# Tuning a nanobody against a carboxymuconolactone decarboxylase family protein

The target is a carboxymuconolactone decarboxylase family protein from Halieaceae.

Target sequence: MIDERFEAGMNVINELFPPTDGQEKPQPPYPEEIAADFAKFSVSTVMGDIWGREGLDKSKRALITIGALTVMDKPQQLKSYIEAALTLGVSRSEISEAIMHVSMYGGVPSAIQALAVAKEVFES

Starting nanobody, numbered sequentially along the chain: QVQLVESGGGSVQAGGSLRLSCAASGYTASLRIMGWFRQAPGKEREGVAALIYSFGITYYADSVKGRFTVSLDNAKNTVYLQMNSLKPEDTALYYCAAARGYSPKGLNEEIYDYWGQGTQVTVSA

Every structure and outcome here comes from computation, and none from laboratory measurement.

## The target loop around D21

Step 1. Grafting A29→R onto CDR1 of the starting design leaves its predicted grip on the target about the same. The alanine rests against target K25, whereas the longer arginine lies against target Q23, and binder S30 gains a hydrogen bond to target D21. One set of loop contacts seems to replace another of similar value. The starting design remains the baseline, the best design so far.

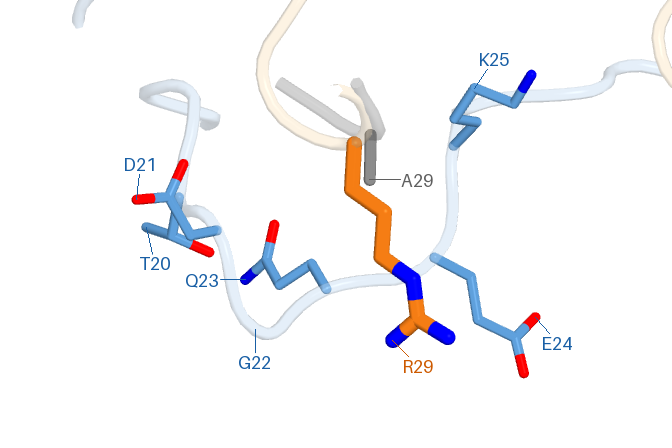
The A29→R swap beside target residues T20 to K25, with the old side chain gray, the new one orange and the target's residues blue. These views use one predicted model apiece and draw its polar contacts as dashes; a bond that most other predictions lack is treated as absent in the text.

Step 2. Computed against the baseline, R100→Y in CDR3 is strongly negative for binding. The arginine forms a salt bridge with target D21, a pairing that neutral tyrosine cannot reproduce. The variant has no reliably modelled pose, so the lost charge is only a likely explanation. R100 stays.

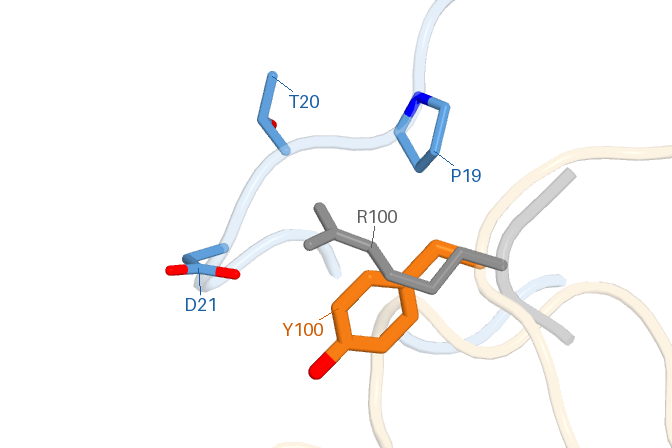
The R100→Y swap beside target P19, T20 and D21.

Step 3. Modelling R100→W suggests poorer binding to the target. Tryptophan offers a broader ring but still no positive charge for target D21, and this complex also cannot be placed with confidence. The penalty is smaller than with tyrosine, yet both results suggest that aromatic bulk cannot replace the salt bridge. The swap is dropped.

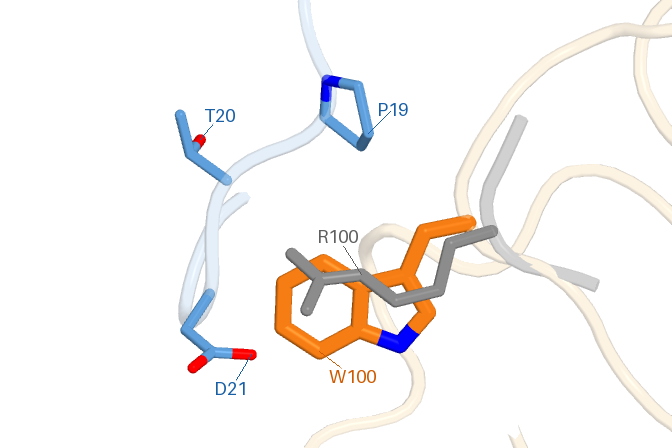
The R100→W swap with target P19, T20 and D21.

## Side chains across the three CDRs

Step 4. The CDR3 variant K105→R has higher predicted affinity than the baseline. The lysine leans on target I2, while the arginine makes a salt bridge with E7 on a target helix. Both are positive, so the gain probably reflects geometry: the guanidinium group reaches farther and offers a carboxylate more hydrogen bond donors. R105 joins the baseline.

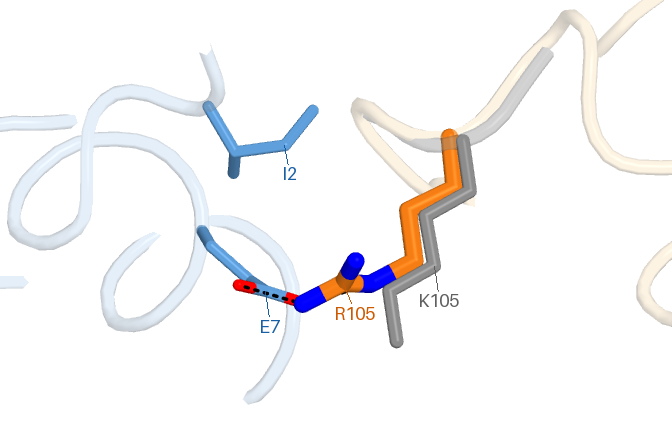
The K105→R swap beside target I2 and E7.

Step 5. If R32→Q is engineered into CDR1, the nanobody is expected to be a looser partner. The arginine lies against target P19 and P26, but the shorter glutamine only grazes P19. Binder F55 also loses its backbone hydrogen bond with target A36. New contacts from binder A29 to target Q23 and from binder Y102 to target N14 apparently fail to compensate, and R32 is kept.

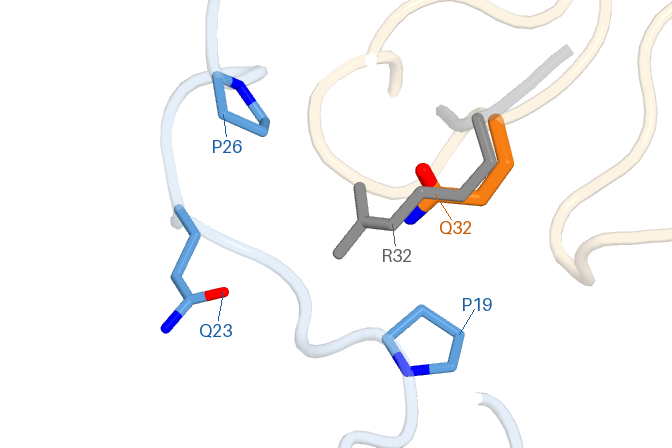
The R32→Q swap with target P19, Q23 and P26.

Step 6. Given Y53→H in CDR2, binding is expected to improve. The position's own contacts do not explain this, since the tyrosine only brushes target P28 in the current baseline and the histidine holds no lasting contact.

The changes lie elsewhere. Binder R32 leaves target P26 and forms hydrogen bonds to target N14 and the backbone of F17, while binder R100 settles against target P19. The nanobody's framework residues N74 and N77 lose their hydrogen bonds to target Q27 and K25. The smaller ring may let the loop and nanobody fit together differently. H53 is carried forward.

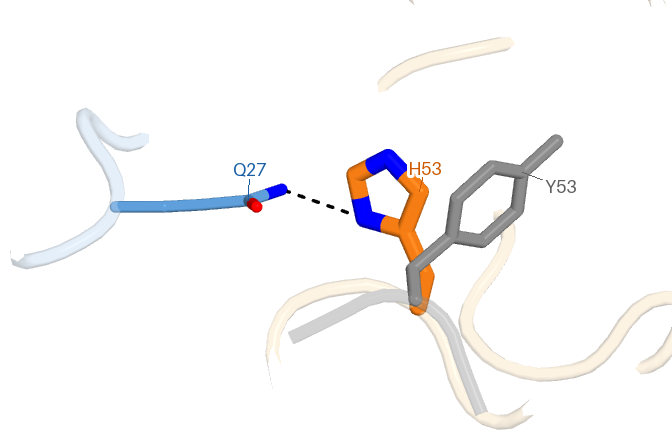
The Y53→H swap near target Q27.

Step 7. Introducing N108→D into CDR3 leaves the modelled grip essentially unchanged. Neither the asparagine nor the aspartate keeps in contact with the target, so the added negative charge presumably has little to attract or repel. The baseline retains N108.

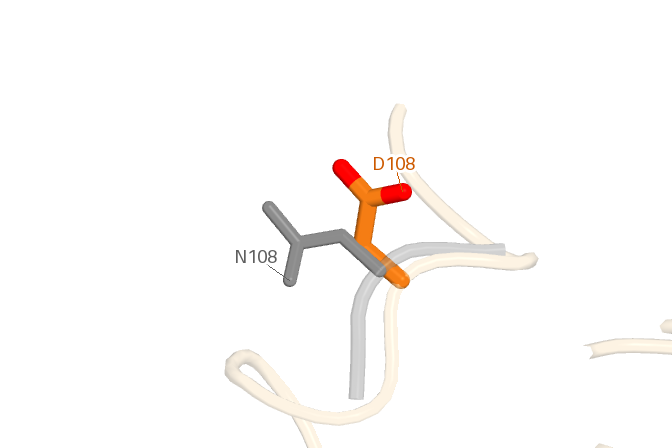
The N108→D swap, with no target residue close enough to be drawn.

Step 8. Computed together, the CDR1 swaps S30→R and R32→Y are strongly negative for binding. In the baseline, S30 skims target P19, T20 and D21, while R32 rests on P19 and donates hydrogen bonds to target N14 and the F17 backbone. The double variant yields no dependable pose. Crowding at position 30 and lost bonds at position 32 are both plausible, but this step cannot separate them. Neither swap is kept.

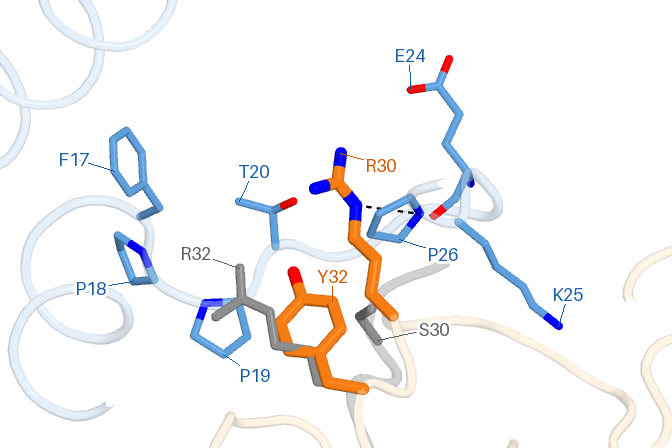
The S30→R and R32→Y swaps beside target F17 to T20 and E24 to P26.

Step 9. Evaluating R32→N points to poorer predicted binding. Asparagine can donate hydrogen bonds, but it seems too short to reach the arginine's partners, target N14, F17 and P19, and it makes no stable contact. Binder Y27 also comes away from target D21. Binder Y102, P104 and R105 gain packing against target N14, M10 and E7, respectively, apparently too little to make up the difference. R32 remains.

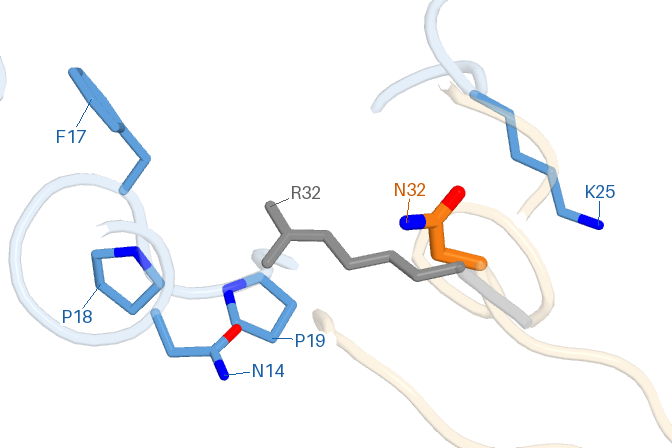
The R32→N swap with target N14, F17, P18, P19 and K25.

## Small residues facing the target helices

Step 10. The CDR3 variant S103→D has far lower predicted affinity than the baseline. The serine makes only glancing contact with target M10, and no trustworthy pose emerges for the aspartate. A carboxylate beside this nonpolar methionine may be costly to strip of water, and target E7, a helical turn away, could repel it. The swap is discarded.

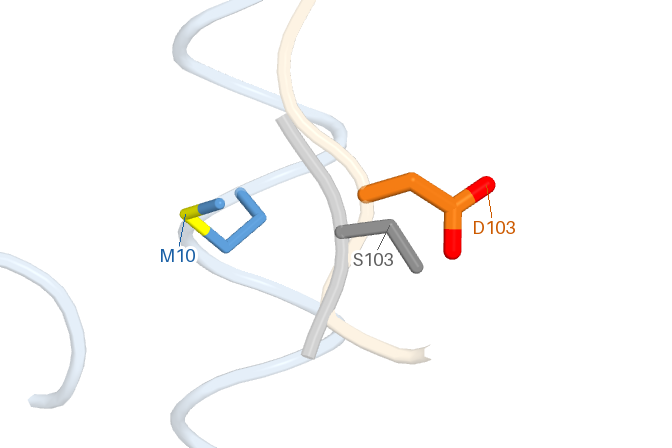
The S103→D swap beside target M10.

Step 11. If G56→V is built into CDR2, the nanobody is predicted to be about as tight a partner as before. The glycine lightly touches target A36, and the valine adds an equally faint contact with target P28. There appears to be room for a branched side chain but little for it to bury. The baseline keeps G56.

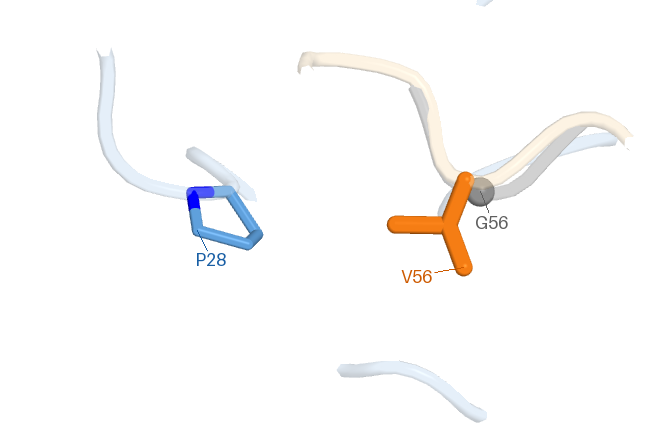
The G56→V swap near target P28.

Step 12. Given S103→N in CDR3, the expected binding is diminished. Like serine, asparagine just grazes target M10, and binder P104 even gains packing against that methionine, so the contacts do not account for the loss. Asparagine and aspartate are both larger than serine, which suggests that size or loop shape matters here, with negative charge adding a further penalty. S103 stays.

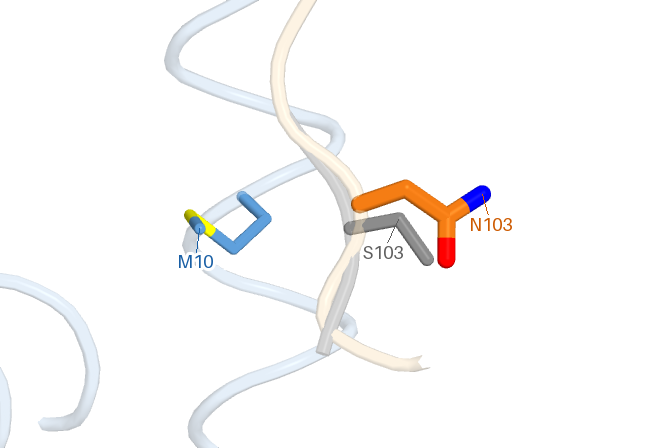
The S103→N swap with target M10.

## Packing along the loop and helices

Step 13. Grafting R32→Y alone onto the baseline loosens its predicted grip. The ring still lies against target P19, but the hydrogen bonds to target N14 and F17 disappear, and binder R100 loses its packing on P19. Binder A29, S30 and H53 pick up contacts with target D21, T20 and K25, respectively.

Like glutamine and asparagine, tyrosine seems to lack arginine's combination of flexible reach and multiple donors, and the swap is rejected. The loss is milder than in step 8, implying that S30→R does additional harm alongside Y32.

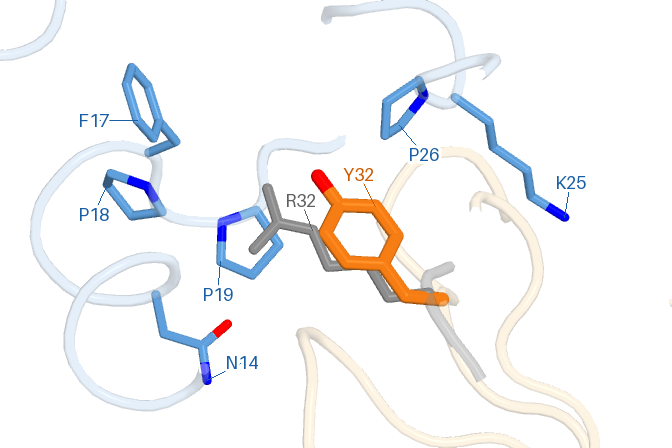
The R32→Y swap with target N14, F17, P18, P19, K25 and P26.

Step 14. Computed against the baseline, G101→L in CDR3 is positive for binding. Glycine, having no side chain, scarcely reaches target N14, whereas leucine fits against both N14 and P19. It probably fills vacant space, adding nonpolar contact with two target residues that binder R32 already holds. L101 enters the baseline.

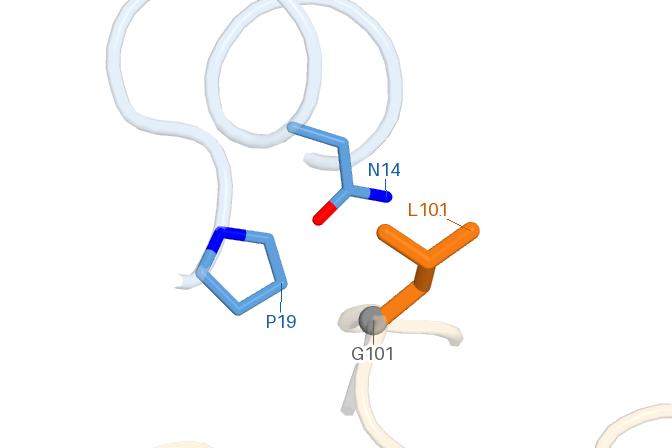
The G101→L swap beside target N14 and P19.

Step 15. Modelling S30→L in CDR1 together with P104→T in CDR3 suggests poorer binding. The leucine sits more firmly against target P19 and T20 than the serine does. However, the proline contacts target I2, F6, E7 and M10, and the threonine retains only F6 and E7. Binder R100 also loses its salt bridge with target D21, and binder R105 its contact with target I2. Either swap could be responsible, and both are set aside.

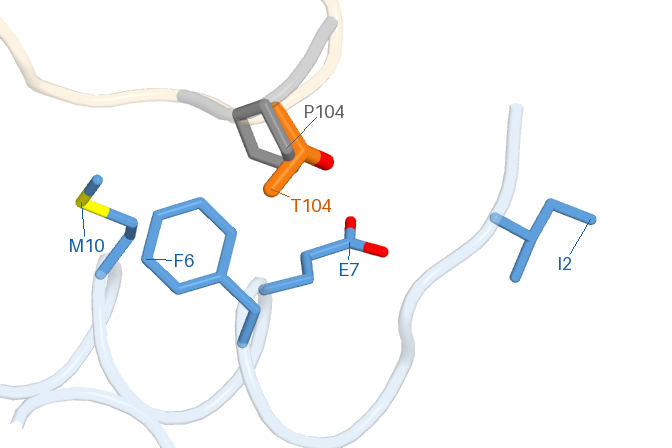
The P104→T swap with target I2, F6, E7 and M10.

Step 16. The CDR2 variant carrying S54→A and I57→L has higher predicted affinity than the baseline. The serine brushes target P26 and P28, and the alanine just as lightly meets P26, Q27 and P29. The leucine keeps the isoleucine's partners, target F6, A36 and K40.

Elsewhere, binder H53 now rests on target P28, binder N74 lies against target K25, and binder N77 regains its hydrogen bond to K25, although binder F55 leaves target V43. A subtle reseating of CDR2 may explain the gain, which cannot be assigned to either swap alone. Both are kept.

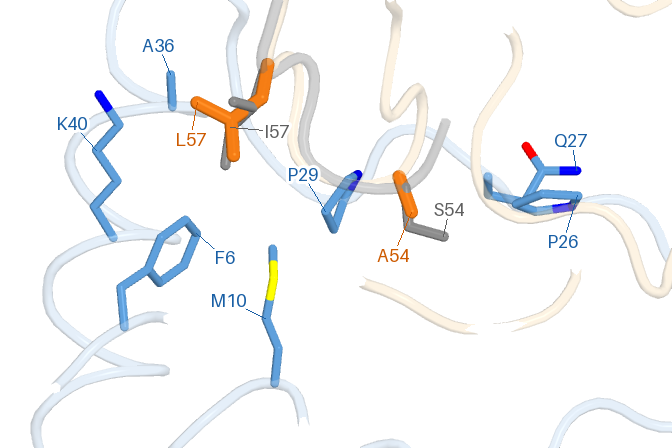
The S54→A and I57→L swaps with target F6, M10, P26, Q27, P29, A36 and K40.

## The whole interface

The best design overall carries Y53→H, S54→A, I57→L, G101→L and K105→R. It is predicted to bind far better than the starting nanobody, and its interface is modelled with confidence.

Final sequence: QVQLVESGGGSVQAGGSLRLSCAASGYTASLRIMGWFRQAPGKEREGVAALIHAFGLTYYADSVKGRFTVSLDNAKNTVYLQMNSLKPEDTALYYCAAARLYSPRGLNEEIYDYWGQGTQVTVSA

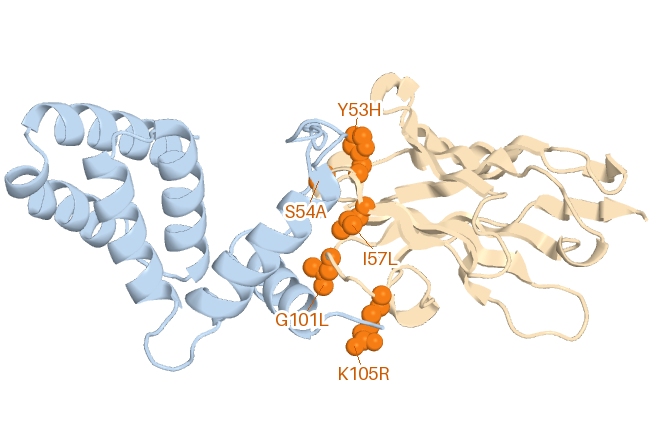
The final complex, with the target pale blue, the binder pale orange and the side chains that differ from the start as orange spheres.

Around target N14 and the following loop, the predictions favor long, positive side chains supported by nonpolar packing. Binder R32 donates hydrogen bonds to target N14 and the F17 backbone, binder R100 pairs with target D21, and binder L101 joins both arginines against target P19. Farther along, binder H53 meets target P28, and framework N74 and N77 hold target K25.

Against the helices, the favored surface is mostly hydrophobic. Binder F55 covers target M10 and A39, and binder L57, favored together with A54, covers target F6, A36 and K40. The rings of binder Y102 and P104 also meet target M10, while arginine at binder position 105 supplies a salt bridge to target E7. The case for F55, Y102 and the framework asparagines rests on contacts alone, since no step varies them.

The predictions argue against shortening binder R32, putting aromatic rings in place of R32 or R100, and enlarging S103 to asparagine or especially aspartate. They also disfavor both paired swaps that add bulk at position 30, while the swaps tried at positions 29, 56 and 108 offer no clear benefit.